Scientist: Let's begin with the surface the binder covers. The target is a YsxB-like protein from unclassified Caudoviricetes, and the covered face is mostly helical, with tryptophans, other hydrophobic residues, small alanines and a few polar groups. The binder is a 65-residue minibinder. These are the two starting sequences.

Target: MTEVTLHRGDSCSVRCRGHATGAPDVCAAVSCLMYTAAGWLHNTQAAEMVYEKLDSGDAYLRWHGGEWLYDLLKIGFLQLEKAAPKKISVKF

Starting binder: MSEEKKENIRELIKVVENNIELWEKEQEEGTGQFGDLDDPEGREFLKLMIKFAKNFLKFLKSLLN

Computed backbone of the complex, before any changes:
Amino acid sequence: MTEVTLHRGDSCSVRCRGHATGAPDVCAAVSCLMYTAAGWLHNTQAAEMVYEKLDSGDAYLRWHGGEWLYDLLKIGFLQLEKAAPKKISVKF
Amino acid sequence: MSEEKKENIRELIKVVENNIELWEKEQEEGTGQFGDLDDPEGREFLKLMIKFAKNFLKFLKSLLN
């Protein structure tokens, strides 16, 4: 199971831990969302990356500003959880 | 939609397009983290990431229409 932890406060963060075993499409979607988020944070002037780790089974991004990215990721991960509740769990 | 939100979407579209280009190159060349010809499970994962990225790109572009 993949556990996604989202936090919004003084900074925004998302952490993805574990694998959606038996659901490679869920794993691919999670990875794509995280790579996309990291790429935007590298390119934008609207936010500042504080921490980046994109390892298999443990991915973590933390940034200042860029709250619209947090909202987008929240919607994306919640939609994945709704589609595959036995494979991905979203925590706050 | 505000011009700021449109610019954020345009920036994100560029990121997604660059990722698709990179991953398709890895797939074609049999290189990179996922493209290794001797790792069929990794190549299947790469195919699924490209598929998801292309659908996500289509959605993002639709927000600008």

Colleague: Two binder helices do most of the work. The first runs along the target's Thr36, Trp40 and Trp68; the second lies over Pro24, Ala28, Ala29, Cys32 and Leu33. Everything here about structure and binding is computed, not measured, so whether any design really binds is unknown.

Scientist: The first design combines Leu12 to Val in helix 1 with Leu48 to Phe in helix 2. What do the old residues touch?

Colleague: Leu12 packs against the target's Thr36, Trp40 and Trp68, and Leu48 against Pro24. Predicted binding is essentially unchanged, so the starting design stays the reference. Val12 keeps both tryptophans but loses Thr36, which the binder's Val16 now reaches. Phe48 adds Asp25. All the side chains involved are hydrophobic, which probably explains the small effect.

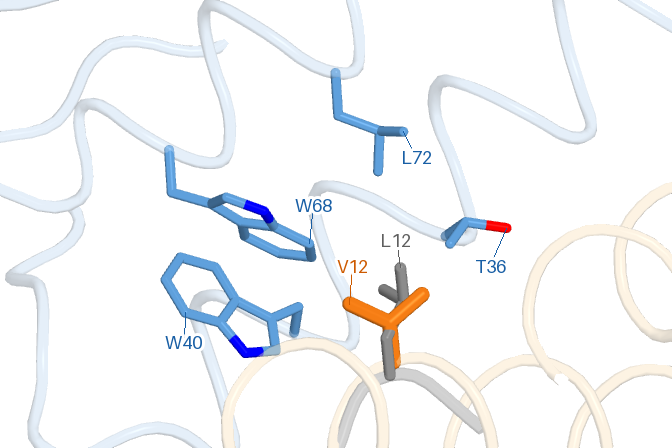
Leu12 to Val in the binder, old side chain gray and new one orange, with the target's Thr36, Trp40, Trp68 and Leu72 in blue. In every panel, a dashed line is a polar contact in that particular model; the discussion ignores those that don't recur across predictions.

Scientist: Next come Glu11 to Val in helix 1 and Phe56 to Leu in helix 2, again on the starting design.

Colleague: Glu11 hydrogen-bonds to the target's Trp40 and Thr44, while Phe56 only grazes Thr36 and Leu72. The pair comes out ahead in the prediction and becomes the best design so far. Val11 gives up the hydrogen bonds and packs on Trp40 and Asn43; Leu56 still makes only slight contact with Thr36. A hydrophobic side chain plausibly suits Trp40 better than a charged one, but the two substitutions are not separated.

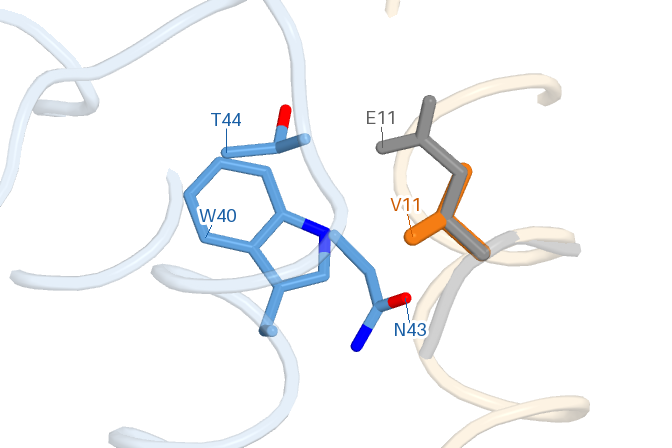
Glu11 to Val in the binder, with the target's Trp40, Asn43 and Thr44.

Scientist: With Val11 and Leu56 in place, what about Asn8 to Leu in helix 1 plus Gln33 to Asp in the loop between the helices?

Colleague: Asn8 packs on the target's Trp40 and Trp68, and its backbone hydrogen-bonds to Trp40. Gln33 hydrogen-bonds to Tyr35. Predicted affinity falls sharply, and the best design so far stands. Leu8 keeps all of Asn8's contacts, whereas Asp33 has no steady contact with the target. The lost hydrogen bond may contribute, but the pair can't be untangled.

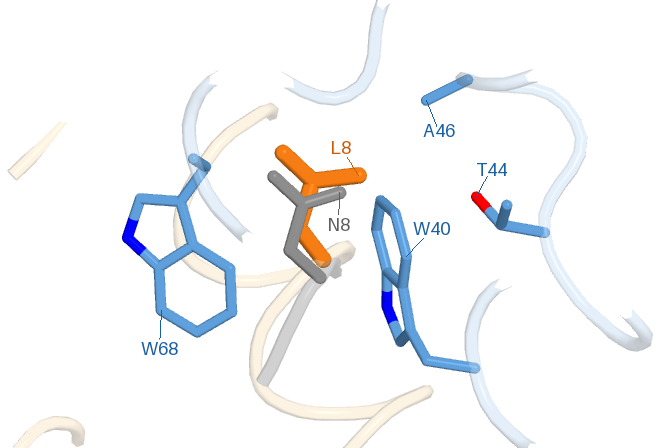
Asn8 to Leu in the binder, with the target's Trp40, Thr44, Ala46 and Trp68.

Scientist: Then Asn8 to Asp, on its own.

Colleague: The starting point is the same: packing on the target's two tryptophans and a backbone hydrogen bond to Trp40. This design ranks lower, so Asn8 stays. Oddly, Asp8 keeps those contacts and adds a hydrogen bond to Trp68, where the binder's Lys5 also packs. The contacts don't explain the loss.

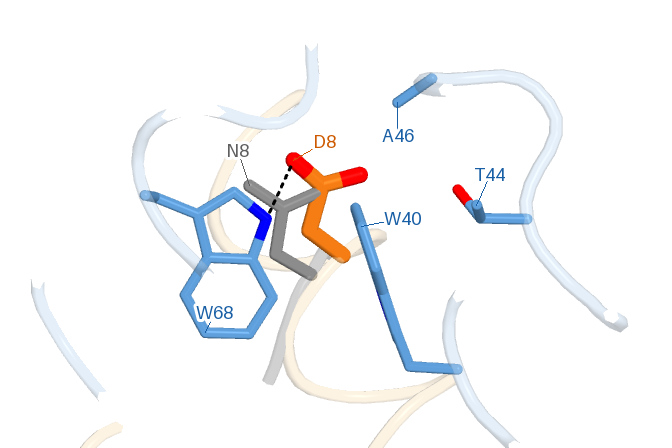
Asn8 to Asp in the binder, with the target's Trp40, Thr44, Ala46 and Trp68.

Scientist: And Asn8 to Ala, together with Leu56 to Asp?

Colleague: Asn8 has the tryptophan contacts just described, and Leu56 sits at the edge of the target's Thr36. The modelled interface deteriorates badly, and neither substitution is kept. Neither new residue is placed reliably in the model, so there are no contacts to interpret. Ala8 is too short to replace all that Asn8 offers, and Asp56 puts a charge where a hydrophobic group was; either could matter.

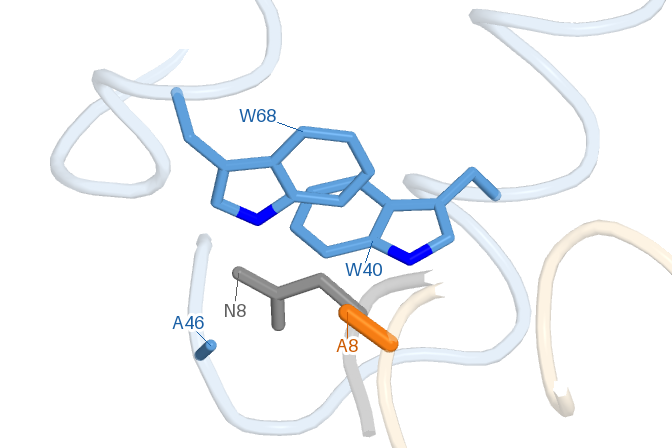
Asn8 to Ala in the binder, with the target's Trp40, Ala46 and Trp68.

Scientist: Asn8 to Asp returns in the next design, now with Phe45 to Tyr in helix 2.

Colleague: Phe45 packs on the target's Cys27, Ala28 and Ser31. Predicted binding is greatly reduced, and the best design so far is retained. Tyr45 keeps that packing and adds hydrogen bonds to Ser31 and the backbone of Cys27, while Asp8 behaves as it did alone. The binder's Ile9, however, loses Trp68. Asp8 was already unfavorable by itself, and Tyr45 evidently doesn't rescue it, despite the extra hydrogen bonds.

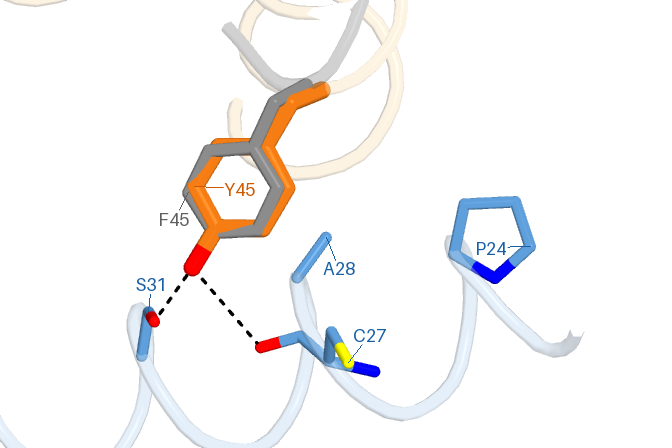
Phe45 to Tyr in the binder, with the target's Pro24, Cys27, Ala28 and Ser31.

Scientist: What if Phe45 becomes Ile instead, with nothing else altered?

Colleague: From the same packing on Cys27, Ala28 and Ser31, the prediction barely moves, and Phe45 is kept. Ile45 trades the target's Ser31 for Pro24, and Glu44 of the binder also reaches Pro24. In exchange, the binder's Phe34 and Met49 lose Tyr35. A hydrophobic side chain seems to be enough here, aromatic or not.

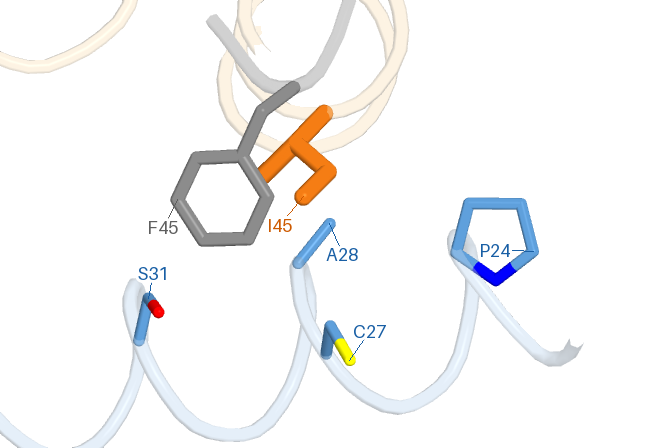
Phe45 to Ile in the binder, with the target's Pro24, Cys27, Ala28 and Ser31.

Scientist: Now Asn19 to Asp in helix 1 and Met49 to Thr in helix 2.

Colleague: Asn19 makes only marginal contact with the target's Tyr35 and Thr36; Met49 packs on Ala28, Ser31 and Tyr35. The design falls far behind in the prediction and is set aside. Asp19 sits much as Asn19 did, but Thr49 has only faint contact with Ala28 and Cys32. The shorter, more polar threonine probably fills this spot poorly, though a share from the new charge at 19 can't be excluded.

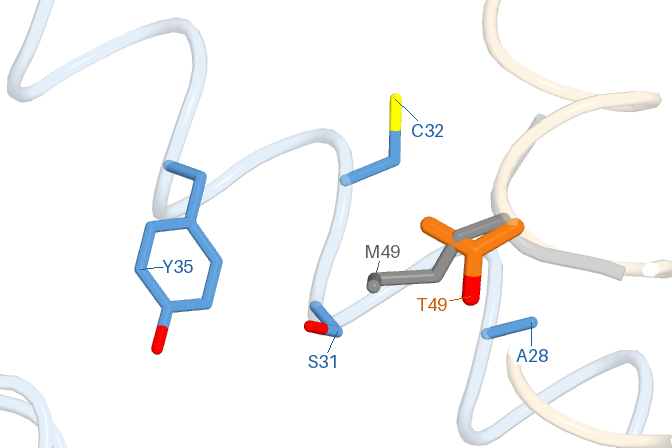
Met49 to Thr in the binder, with the target's Ala28, Ser31, Cys32 and Tyr35.

Scientist: Two helix 2 phenylalanines change next: Phe45 to Gln and Phe52 to Trp.

Colleague: Phe45 covers the target's Cys27, Ala28 and Ser31, and Phe52 covers Ala29, Cys32 and Leu33. Predicted affinity falls, so both phenylalanines remain. Gln45 keeps Ala28 and hydrogen-bonds to Ser31, but no longer packs on Cys27. Trp52 gains Ala28 and a hydrogen bond to the backbone of Asp25, yet loses Leu33. Less hydrophobic packing is a reasonable suspect, with the blame unassigned between the two.

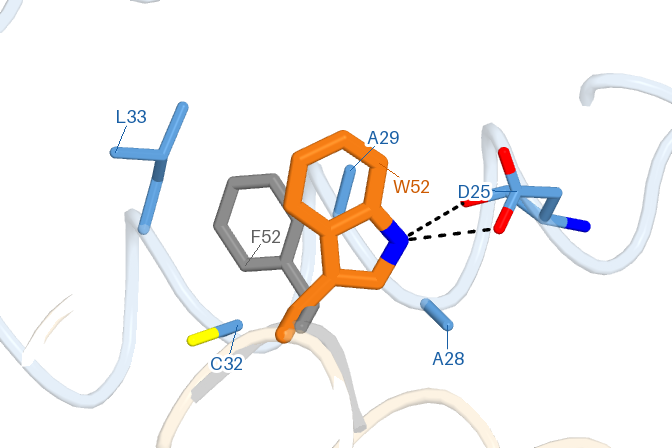
Phe52 to Trp in the binder, with the target's Asp25, Ala28, Ala29, Cys32 and Leu33.

Scientist: Back to helix 1, where Val11 to Arg is made alone.

Colleague: Val11 packs on the target's Trp40 and Asn43. The modelled interface is much worse with arginine, and Val11 stays. Arg11 hydrogen-bonds to the backbone of Asn43 but loses the packing on Trp40, and the binder's Val15 lets go of Asn43. One hydrogen bond probably can't repay burying a large charged side chain in a hydrophobic contact.

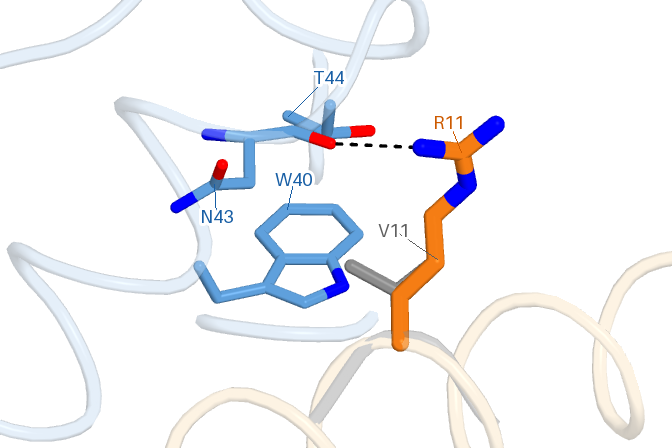
Val11 to Arg in the binder, with the target's Trp40, Asn43 and Thr44.

Scientist: How about neighbors in helix 2, Leu48 to Val and Met49 to Ile?

Colleague: Leu48 packs on the target's Pro24 and Asp25, and Met49 on Ala28, Ser31 and Tyr35. This pair ranks far lower, and the best design so far is unchanged. Val48 swaps Pro24 for Ala28, while Ile49 even adds Cys32. Elsewhere the binder's Leu12 loses Thr36, Trp23 loses Cys32 and Phe52 loses Leu33. Those scattered losses fit the drop, but don't show which substitution causes it.

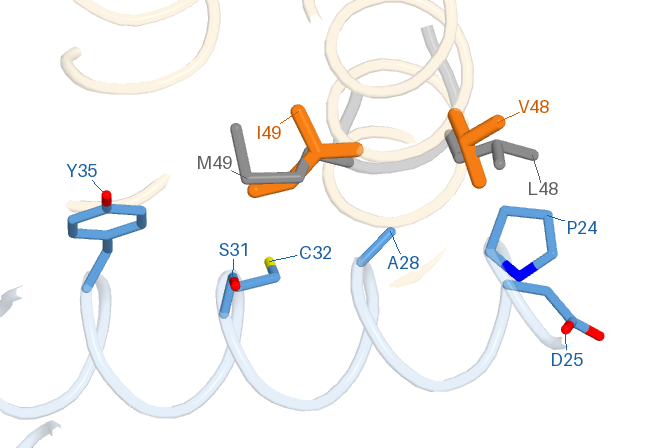
Leu48 to Val and Met49 to Ile in the binder, with the target's Pro24, Asp25, Ala28, Ser31, Cys32 and Tyr35.

Scientist: Phe45 to Tyr appears again, this time beside Phe52 to Glu.

Colleague: The old pair packs on the target's Cys27, Ala28 and Ser31 from position 45, and on Ala29, Cys32 and Leu33 from 52. Predicted binding is heavily reduced, and neither substitution is carried forward. Tyr45 keeps its packing and gains hydrogen bonds, but Glu52 loses Leu33. A negative charge on this hydrophobic patch is the likelier problem, although Tyr45 isn't cleared.

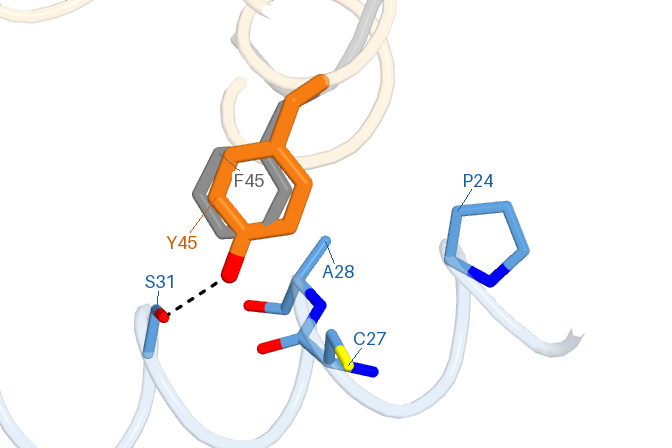
Phe45 to Tyr in the binder, with the target's Pro24, Cys27, Ala28 and Ser31.

Scientist: Next, Asn8 to Tyr with Val15 to Gln, both in helix 1.

Colleague: Asn8 has its usual hold on the target's Trp40 and Trp68; Val15 packs on Thr36, Gly39 and Asn43. The design comes out far behind, so both old residues stay. Neither new side chain has a dependable position in the model. Gln15 is larger and more polar than valine, which may suit this spot poorly, but Tyr8 could be equally responsible.

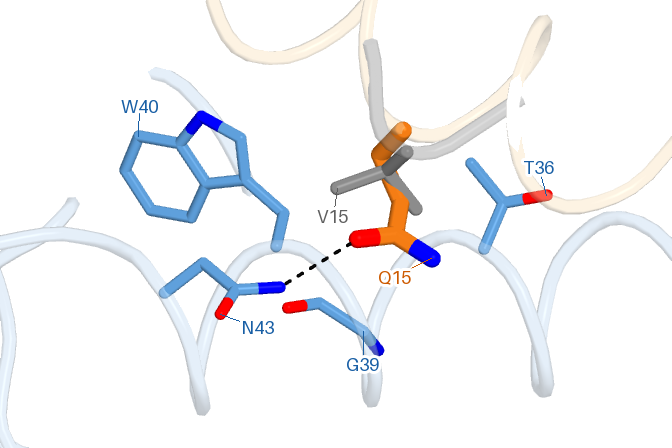
Val15 to Gln in the binder, with the target's Thr36, Gly39, Trp40 and Asn43.

Scientist: Leu12 to Ala, alone?

Colleague: Leu12 packs on the target's Thr36, Trp40 and Trp68. Predicted binding is improved, and this becomes the best design so far, now carrying Val11, Ala12 and Leu56. Ala12 itself touches only Trp68, but the binder's Val16 and Leu56 now pack on Thr36. The smaller side chain may leave room for those neighbors to settle.

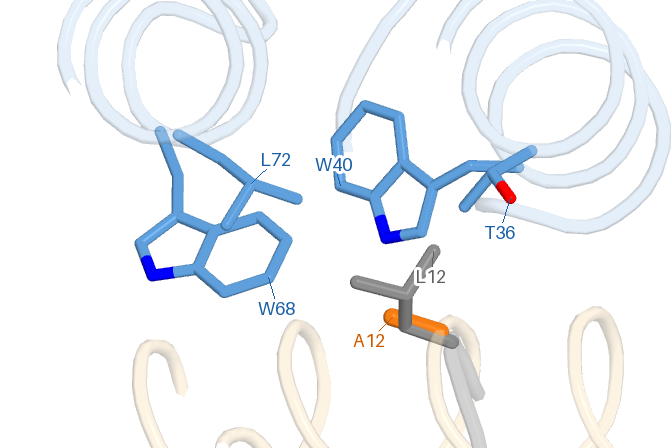
Leu12 to Ala in the binder, with the target's Thr36, Trp40, Trp68 and Leu72.

Scientist: On that new reference, try Leu48 to Gly and Phe52 to Tyr.

Colleague: Leu48 packs on the target's Pro24 and Asp25, Phe52 on Ala29, Cys32 and Leu33. The prediction shows no real difference, and the reference stays as it is. Gly48, with no side chain to offer, merely skims Ala28, while Tyr52 keeps all of Phe52's contacts. Position 48 may contribute little, and tyrosine is still aromatic enough to cover the patch at 52.

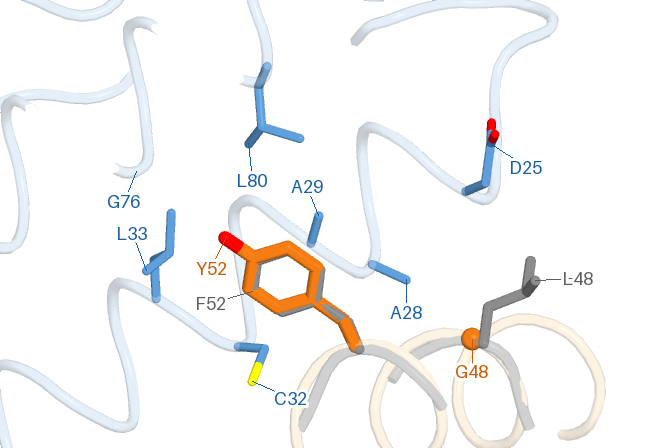
Phe52 to Tyr and Leu48 to Gly in the binder, with the target's Asp25, Ala28, Ala29, Cys32, Leu33, Gly76 and Leu80.

Scientist: And Phe52 to Tyr with Met49 to Ile?

Colleague: Met49 now packs on the target's Ala28 and Tyr35, and Phe52 is as before. Predicted affinity holds level, so the reference is not replaced. Ile49 adds Ser31 and Cys32, and Tyr52 again matches phenylalanine. Against that, the binder's Trp23 loses Cys32 and Phe45 loses Ser31. Gains and losses seem roughly to cancel.

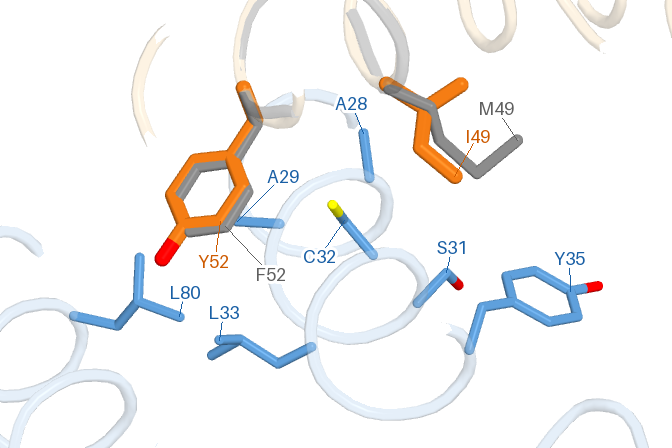
Phe52 to Tyr and Met49 to Ile in the binder, with the target's Ala28, Ala29, Ser31, Cys32, Leu33, Tyr35 and Leu80.

Scientist: So which design finishes as the overall best?

Colleague: The one with Glu11 to Val, Leu12 to Ala and Phe56 to Leu, predicted to bind better than the starting design.

Final binder: MSEEKKENIRVAIKVVENNIELWEKEQEEGTGQFGDLDDPEGREFLKLMIKFAKNLLKFLKSLLN

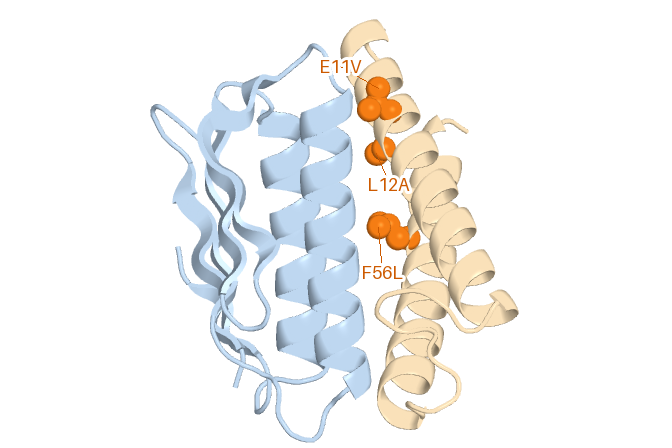
The whole final complex, target pale blue and binder pale orange, with the side chains that differ from the start as orange spheres.

Scientist: What does this target want from a binder, then?

Colleague: In helix 1, the predictions favor a small hydrophobic residue at 11, against Trp40; arginine there is clearly unfavorable. They favor alanine over leucine at 12, and keeping Asn8 by the two tryptophans: aspartate alone lowers the ranking, and leucine, alanine and tyrosine appear only in losing pairs. Val15 also looks worth keeping, though glutamine was tried only alongside Tyr8.

In helix 2, position 45 wants a hydrophobic side chain, phenylalanine or isoleucine; tyrosine and glutamine there come only in losing pairs. Position 52 wants an aromatic ring over Ala29, Cys32 and Leu33. Phenylalanine and tyrosine serve, tryptophan is doubtful, and glutamate is best avoided. At 49, methionine is the safe choice, isoleucine gives mixed results, and threonine looks poor. Position 48 seems tolerant, since phenylalanine and glycine each sit in pairs that change little, though valine shares in a losing one.

Overall, the predictions favor hydrophobic side chains sized to fit, and warn against putting charge into the hydrophobic contacts. They also show that an added hydrogen bond is no guarantee of a better design.